# Side-chain replacements in a nanobody against a Roseiflexus response regulator receiver protein

The starting design is a nanobody modelled against a Roseiflexus response regulator receiver protein, lying across a strand and the neighbouring helices and loops.

Target sequence: MDDSTQSALILTVDVNKRNLALLTQVLHQAGYRTLSAATIAALDQALEEPISLALIDVSGFGADIWQRCQRFHERAIPLLVISARQSAALQQASIAYGARGVLVKPVIIRELLGLIRSLLQ

Starting nanobody: QVKLEESGGGLVQAGGSLRLSCAASGSDFRRLAMGWFRQAPGKEREFVADIYISPGFIYYADSVKGRFTIYRDNYKNTVYLQMNSLKPEDTAVYYCNAIEKDTRKNYWGQGTQVTVSS

The two are predicted to dock like this:
Amino acid sequence: MDDSTQSALILTVDVNKRNLALLTQVLHQAGYRTLSAATIAALDQALEEPISLALIDVSGFGADIWQRCQRFHERAIPLLVISARQSAALQQASIAYGARGVLVKPVIIRELLGLIRSLLQ
Amino acid sequence: QVKLEESGGGLVQAGGSLRLSCAASGSDFRRLAMGWFRQAPGKEREFVADIYISPGFIYYADSVKGRFTIYRDNYKNTVYLQMNSLKPEDTAVYYCNAIEKDTRKNYWGQGTQVTVSS
């Protein structure tokens, strides 16, 4: 048994279920546990779980996604924002809601996993 | 502190079935996210199945979907893994895992051996 393995629980949020399936596979292969949410309602249910880090693709959600991001900040849960586009408005919102980083698509898996490891320490 | 005790492992022929059990103590079971992992000789430990605190959050590895079923009995403080249509590649030590909601700490059982003969 590899005693160094920590099965941290990572929440992934994306309206695109194919993206959620891909991320789930990648995170499982890296030794993490995952929850997936494609809707605000599922995200609200997932907040009851012992989440250690959240990956939220804000594309396709309305402004309500940012209120949920604030909940992670309040609970000291690291948040990474994923977006299709870089913009000043995205950067301002991400900072205001306490995101620890912003990744613009397409996401490089090696880079994502490295950032996750850094944030989970 | 959460203690996990697995049971139900053994030797079974391919196509057979086993049910693994993991009894939890030392914390409120209803606040534990539960799961199963397995490790075959010479391989890394891999995810098998999760069942979470909120109803409806149940997940399986692709390799076991449709063959394995995870469920919990909050009355008995026990999570189960029903394994059907077993294959030799399912041979591994199976470990129960719990994540406690309030601390986010992981706890592991000692493991139970499952051996599927061809």

Numbering runs sequentially along each chain, without an antibody scheme. Binder Phe37, Asp50, Asn97 and Ile99 surround target Arg33. CDR2 aromatics cover target Leu35, all three CDRs meet the target's Glu49–Pro50 loop, and CDR3 also reaches target Ser7.

All structures and outcomes are computed, with no experimental confirmation. Each variant makes replacements in the template, the best nanobody so far, and is compared with it.

## Asn106His

Q: What follows when an imidazole ring replaces this CDR3 amide?

A: The replacement is predicted to be tolerated, and the template stays. Histidine still rests against target Ser7 but loses asparagine's hydrogen bond to its backbone. Binder Arg104 also loses its bond to target Ile51, without evident cost.

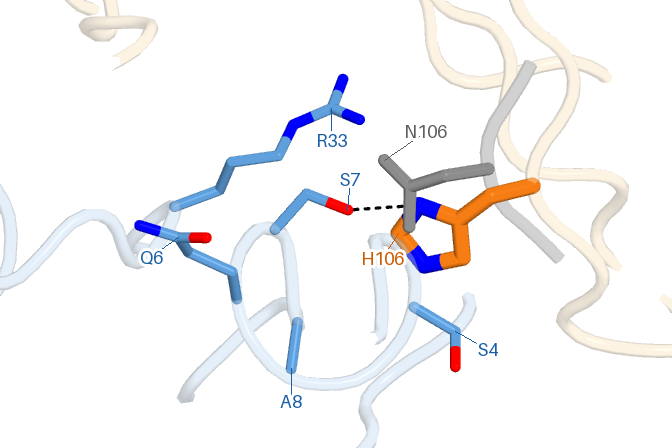
Asn106His near target Ser7, with the old side chain gray, the new one orange and target residues blue. Throughout, dashed lines are the polar contacts of just the one model drawn; a bond that most other predictions lack is treated as absent in the text.

## Ile53Val

Q: Does shortening this CDR2 side chain by one carbon matter?

A: The variant ranks lower. Valine keeps the backbone hydrogen bond to target Glu49 but loses isoleucine's packing there, which may outweigh a new backbone bond from binder Ala33 to target Arg33.

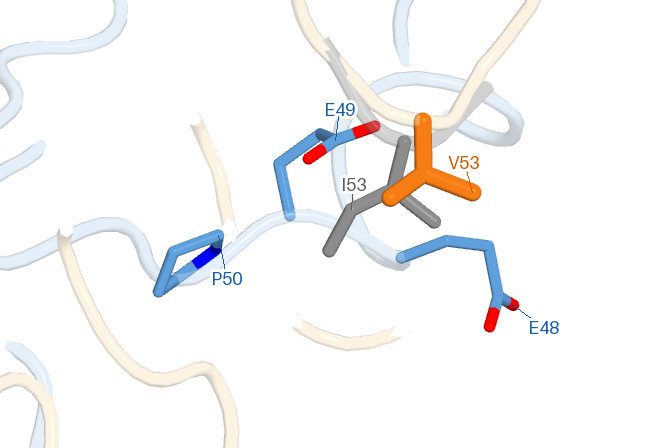
Ile53Val beside target Glu48, Glu49 and Pro50.

## Ala33Ile

Q: How does a larger, branched side chain fare in CDR1?

A: The predicted loss is large. Alanine's methyl sits against target Pro50, whereas the isoleucine variant cannot be placed reliably. This template may not accommodate the extra bulk.

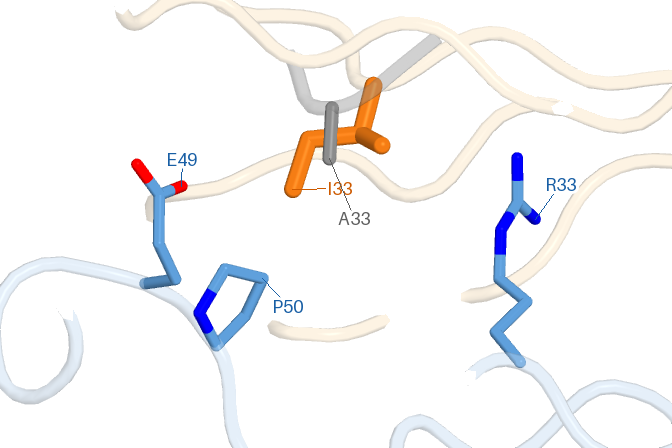
Ala33Ile near target Arg33, Glu49 and Pro50.

## Ala33Gln and Ile53Gly

Q: What if CDR1 gains an amide while CDR2 sheds a side chain?

A: The pair is predicted to be severely damaging. The original residues touch target Pro50 and Glu49, respectively, and no dependable binding mode remains. Crowding, lost packing or glycine's flexibility could each contribute.

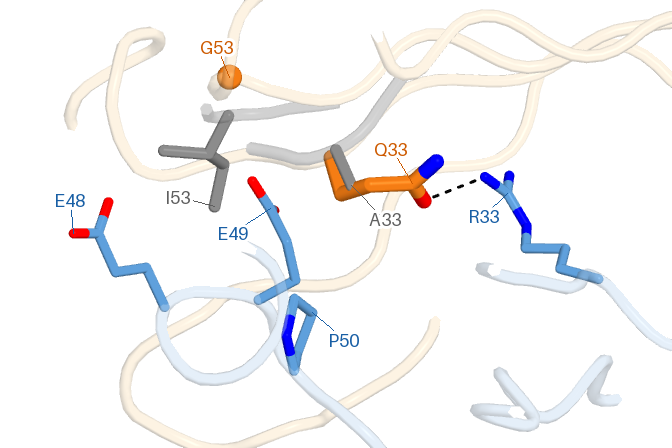
Ala33Gln and Ile53Gly around target Glu49 and Pro50.

## Tyr52Phe and Glu100Asp

Q: What comes of removing a CDR2 hydroxyl and shortening a CDR3 acid?

A: Predicted affinity is higher, and this variant becomes the template. Phenylalanine keeps tyrosine's contacts with target Leu9, Leu35 and Glu49 and adds target Thr34, while binder Met34 loses its backbone bond to target Arg33. Either acid only grazes target Pro50. A less polar ring plausibly suits the leucine patch, though neither replacement is tested alone.

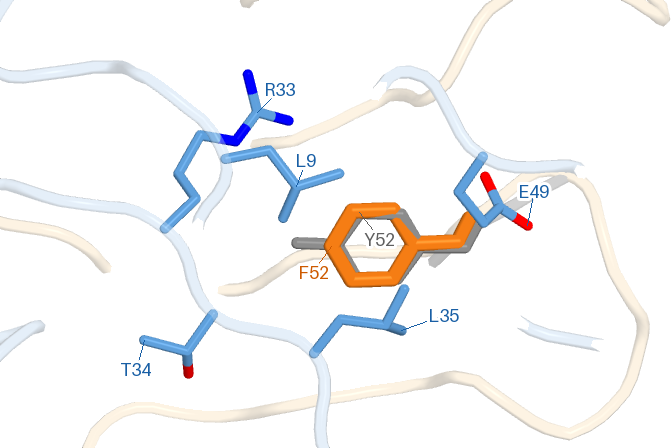
Tyr52Phe among target Leu9, Thr34, Leu35 and Glu49.

## Asp50Gly, Ile53Glu and Phe57Leu

Q: How does CDR2 respond to relocating an acid and removing a ring?

A: The variant ranks far lower, with no convincing placement. Glycine cannot form Asp50's salt bridge to target Arg33, and leucine replaces a ring lying on target Leu35, Gln45 and Ala46. The new glutamate may also repel target Glu49.

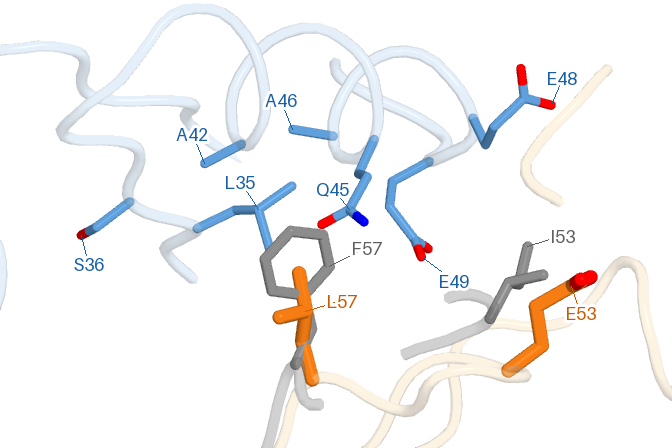
Phe57Leu and Ile53Glu, overlaid on the template's pose, near target Leu35, Gln45 and Glu49.

## Met34Ile, Pro55Ser and Asn106His

Q: What does one replacement in each CDR do?

A: The combination is predicted to be advantageous and becomes the template. Ser55 hydrogen-bonds to target Glu49, where proline has no lasting contact. His106 keeps asparagine's packing on target Ser7, hydrogen-bonds to it and reaches target Ser4. Ile34, like methionine, only brushes target Arg33.

Binder Ala33 trades contact with target Pro50 for a backbone bond to target Arg33, binder Ile53 leaves target Glu49, and framework packing grows. The new polar contacts may help, but credit belongs to the set.

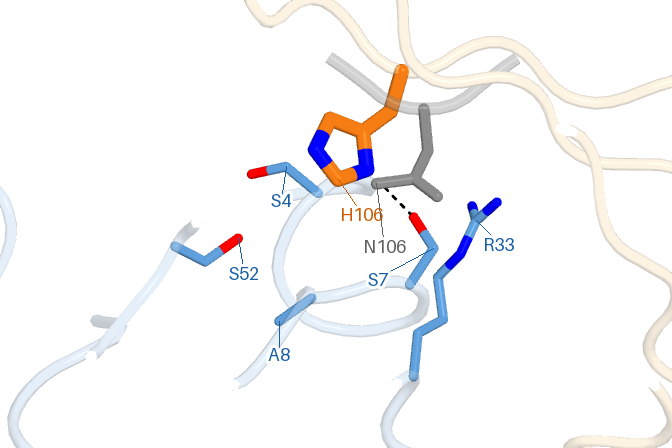
Asn106His beside target Ser4 and Ser7.

## Ile99Gln, Lys101His and His106Leu

Q: What happens when polarity is redistributed along CDR3?

A: Predicted affinity is much lower, and the complex becomes uncertain. Glutamine puts a polar group where Ile99 lies against target Arg33 and Pro50, histidine alters another contact with that proline, and leucine cannot reproduce His106's hydrogen bond to target Ser7. Any of these may matter.

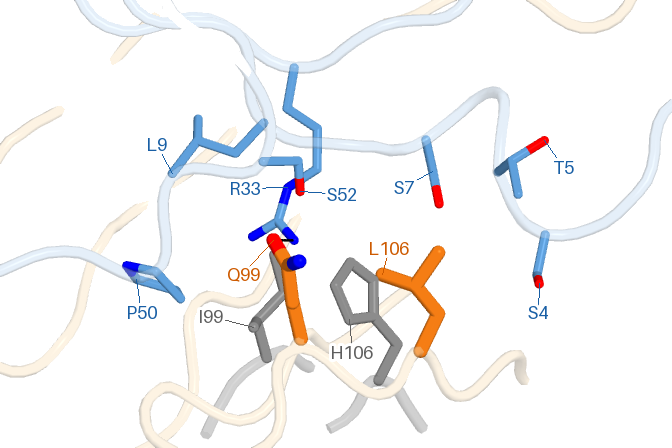
His106Leu and Ile99Gln near target Ser7, Arg33 and Pro50.

## Tyr59His, Ala98Glu and Lys101Asp

Q: How do a smaller CDR2 ring and a more acidic CDR3 fare?

A: They bring a large predicted loss, leaving no reliable pose. In the template, Tyr59 engages target Leu35 and Ser36, Ala98 skims target Arg33, and Lys101 meets target Pro50. Added negative charge may be unwelcome near target Glu48 and Glu49.

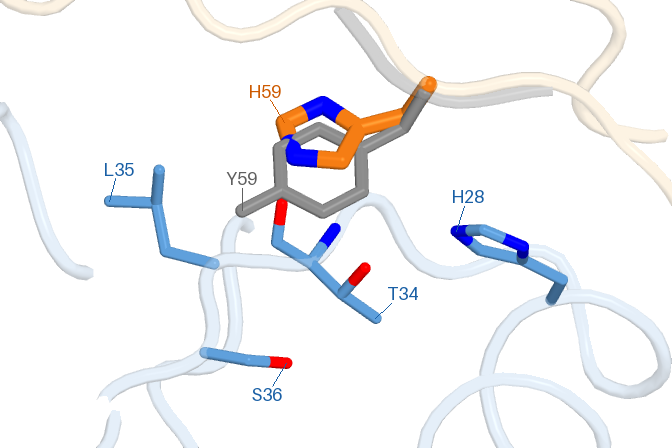
Tyr59His, superimposed on the template's pose, near target Leu35 and Ser36.

## Arg104Lys and His106Asn

Q: What if CDR3 swaps one positive residue for another and regains its asparagine?

A: The variant ranks far lower. Lysine preserves arginine's contacts with target Pro50 and Ile51, and asparagine still hydrogen-bonds to target Ser7 but no longer packs against it. Binder Phe57, Asn97 and Trp108 lose contacts with target Gln45, Ser7 and Gln6, respectively. These modest shifts do not readily explain so large a drop.

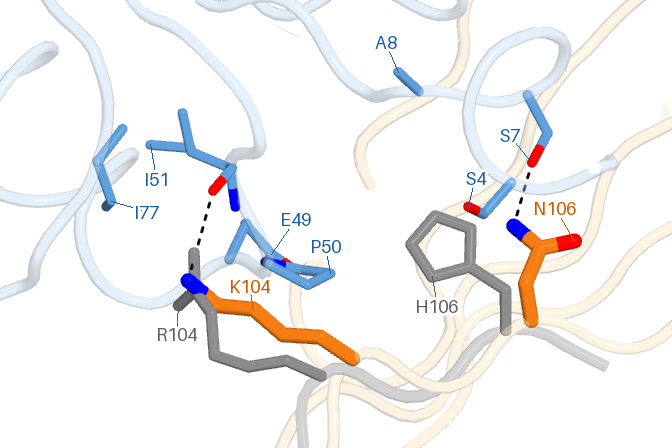
Arg104Lys and His106Asn near target Ser7, Pro50 and Ile51.

## Ser55Ile, Phe57Asn and Tyr59Arg

Q: What results when two CDR2 aromatics turn polar and a serine turns hydrophobic?

A: The set is predicted to be tolerated but is not kept. Hydrogen bonds to target Glu49 and Ser36 disappear, as does these rings' packing on target Leu35 and Gln45. New framework contacts may compensate, including a salt bridge from binder Glu44 to target Arg117.

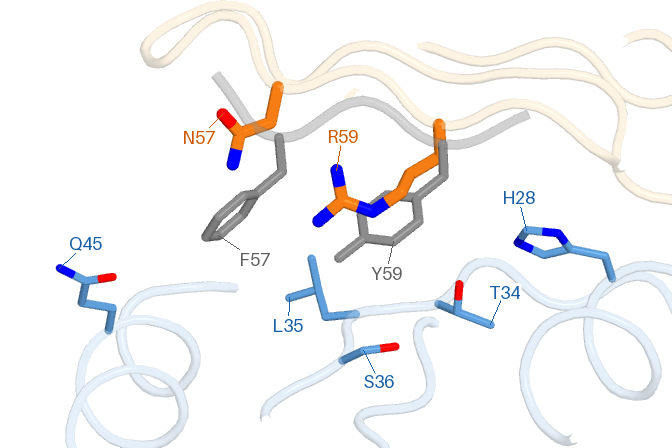
Tyr59Arg and Phe57Asn near target Leu35, Ser36 and Gln45.

## Tyr59Leu, Ile99Asp and Asp100Leu

Q: How does shifting a CDR3 acid by one position work alongside a CDR2 leucine?

A: It is predicted to be highly damaging, with no trustworthy placement. Leucine lacks Tyr59's hydroxyl for bonding to target Ser36. Aspartate might pair with target Arg33, but burying a charge where Ile99 packs against that arginine and target Pro50 is probably costly.

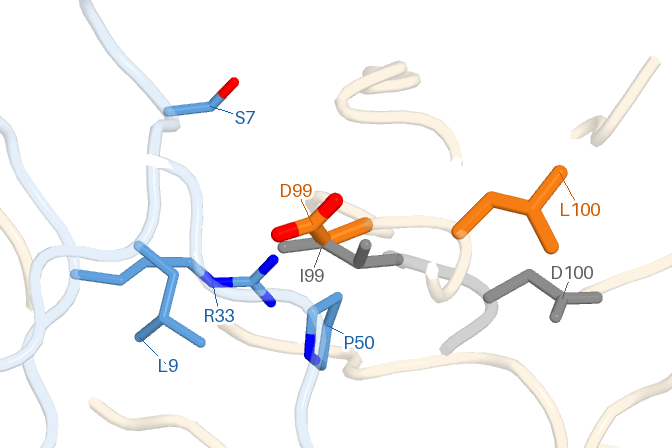
Ile99Asp and Asp100Leu near target Arg33 and Pro50.

## Ala33Asp and Gly35Asp

Q: What do two acids do in place of small CDR1 residues?

A: Predicted affinity falls sharply, and no clear pose emerges. Ala33 bonds to target Arg33 through its backbone, and Gly35 hardly reaches it. Despite that nearby positive charge, the carboxylates may lack room or repel binder Asp50.

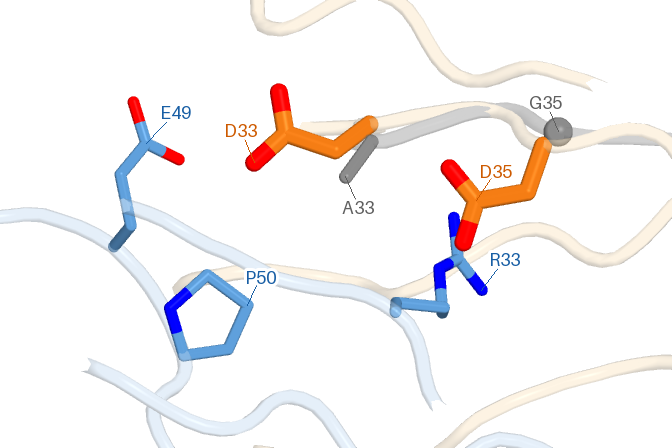
Ala33Asp and Gly35Asp, laid onto the template's pose, near target Arg33 and Pro50.

## Ala33Ile

Q: How does this CDR1 isoleucine fare in the current template?

A: It gives a predicted gain and is carried forward. Isoleucine keeps alanine's backbone bond to target Arg33 and adds packing on target Pro50, while binder Asn97 gains a backbone bond to the same arginine. Given its large predicted loss in the starting design, the intervening replacements have probably changed how it fits.

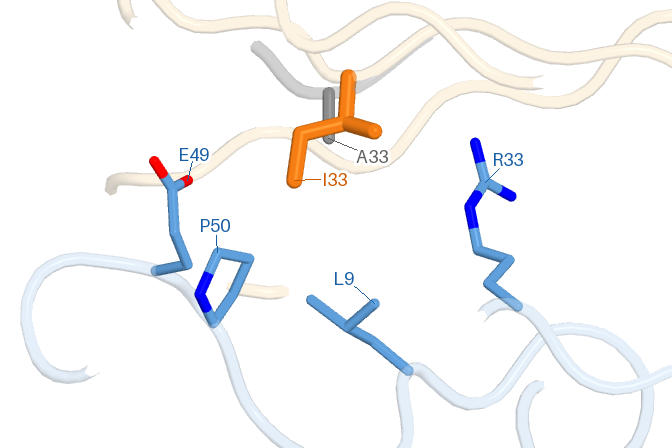
Ala33Ile among target Leu9, Arg33, Glu49 and Pro50.

## Phe57Asn, Lys101Trp and His106Lys

Q: What if CDR2 gives up a ring while CDR3 gains tryptophan and relocates a lysine?

A: The variant ranks far lower and cannot be positioned with confidence. It removes Phe57's ring from target Leu35 and Gln45, Lys101's salt bridge to target Glu49, and His106's ring from target Ser4 and Ser7. Since Phe57Asn appears in an earlier tolerated set, the CDR3 changes are likelier causes.

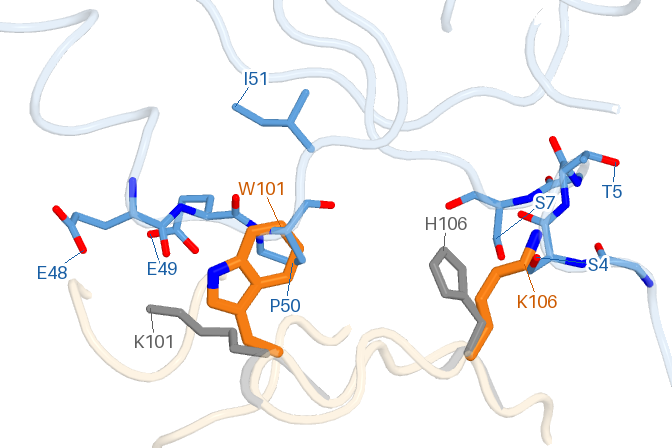
His106Lys and Lys101Trp, overlaid on the template's pose, near target Ser7, Glu49 and Pro50.

## Tyr59Ser

Q: What happens when this CDR2 tyrosine shrinks to serine?

A: Predicted affinity is about the same, and the template stands. Serine loses the packing on target Leu35 and the bond to target Ser36's backbone, merely grazing target Thr34. Other contacts fade too, but new framework contacts with target Gly31 and Gln29 may offset them.

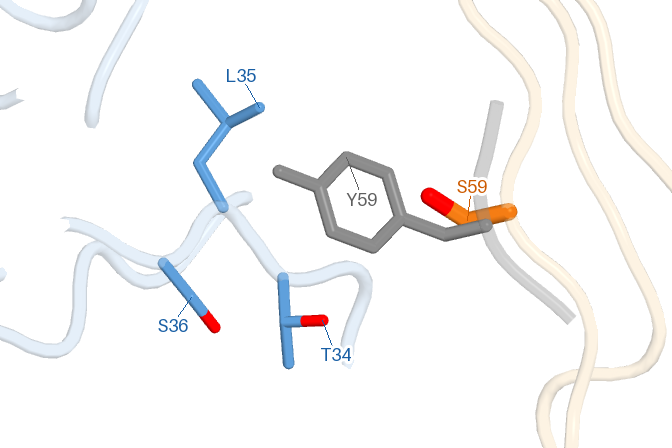
Tyr59Ser beside target Thr34, Leu35 and Ser36.

## Phe57Ile

Q: Does it matter whether this CDR2 side chain is aromatic or aliphatic?

A: The variant ranks about level and is not adopted. Isoleucine gives up the ring's contacts with target Leu35 and Gln45, and binder Ser55 loses its bond to target Glu49, while binder Tyr59 picks up target Thr34. The ring appears dispensable here.

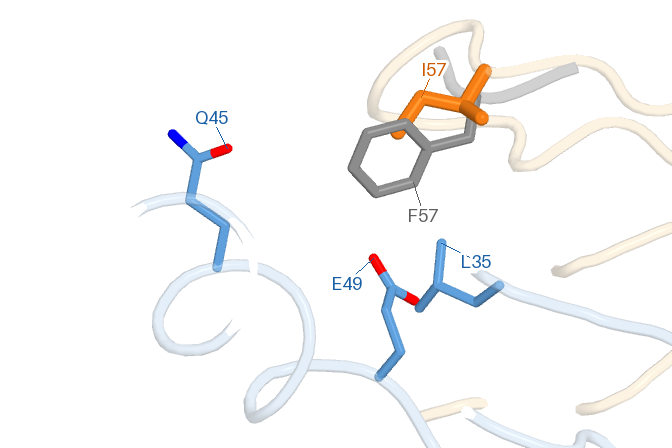
Phe57Ile near target Leu35, Gln45 and Glu49.

## Phe57Trp and Arg104Lys

Q: How does a larger CDR2 ring combine with a CDR3 lysine?

A: The pair is predicted to be tolerated, leaving the template unchanged. Tryptophan keeps phenylalanine's contacts and reaches target Glu49, which loses its bond to binder Ser55. Lysine drops arginine's bond to target Ile51 and scarcely meets target Pro50. The effects may be small or may cancel.

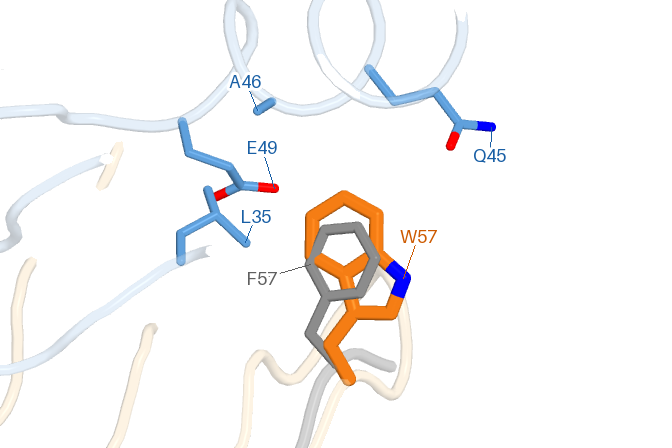
Phe57Trp near target Leu35, Gln45 and Glu49.

## Ile34Leu and Asp50Asn

Q: What follows from an isomer swap in CDR1 and an acid-to-amide swap in CDR2?

A: The predicted loss is large. Binder position 34 remains marginal to the interface, but asparagine loses Asp50's salt bridge and packing with target Arg33. Some contacts with target Ser7, Gln45 and Glu49 also go. The missing charge pair is the likeliest cause, although it is not isolated.

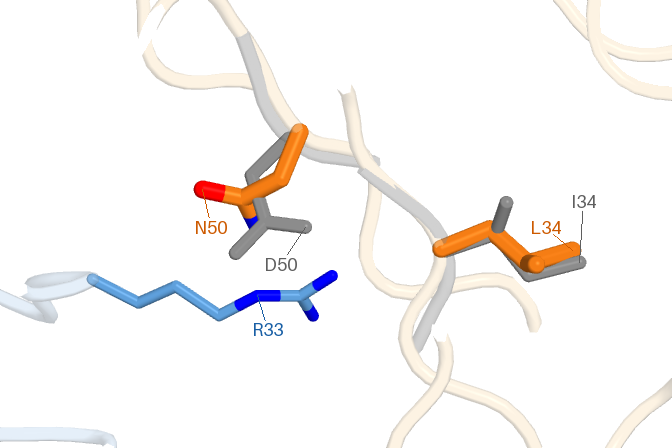
Asp50Asn and Ile34Leu around target Arg33.

## What this target wants from a binder

The best design combines Ala33Ile, Met34Ile, Tyr52Phe, Pro55Ser, Glu100Asp and Asn106His. It ranks far higher than the start, with a confidently predicted interface.

Final nanobody: QVKLEESGGGLVQAGGSLRLSCAASGSDFRRLIIGWFRQAPGKEREFVADIFISSGFIYYADSVKGRFTIYRDNYKNTVYLQMNSLKPEDTAVYYCNAIDKDTRKHYWGQGTQVTVSS

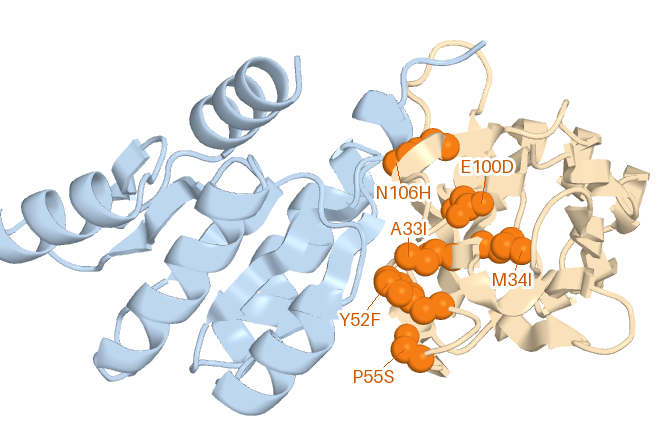
The final complex, with the target pale blue, the binder pale orange and side chains that differ from the start as orange spheres.

The predictions favor enclosing target Arg33 with an acid at binder position 50, a hydrogen-bonding Asn97, and hydrophobic Phe37, Phe47 and Ile99. They also favor a design with Phe52 over target Leu9 and Leu35, His106 bonding to target Ser7, and Ser55 and positively charged Lys101 beside target Glu49. Hydrophobic Ile33 joins binder Ile99 and Arg104 on target Pro50, but is advantageous only in the later template.

Binder positions 57 and 59 are more permissive, and Ser55's hydrogen bond can go without a predicted loss. The predictions disfavor variants that neutralize binder Asp50, make position 99 polar, replace Lys101 or crowd acids into CDR1, though each of these lessons comes from replacements made in combination.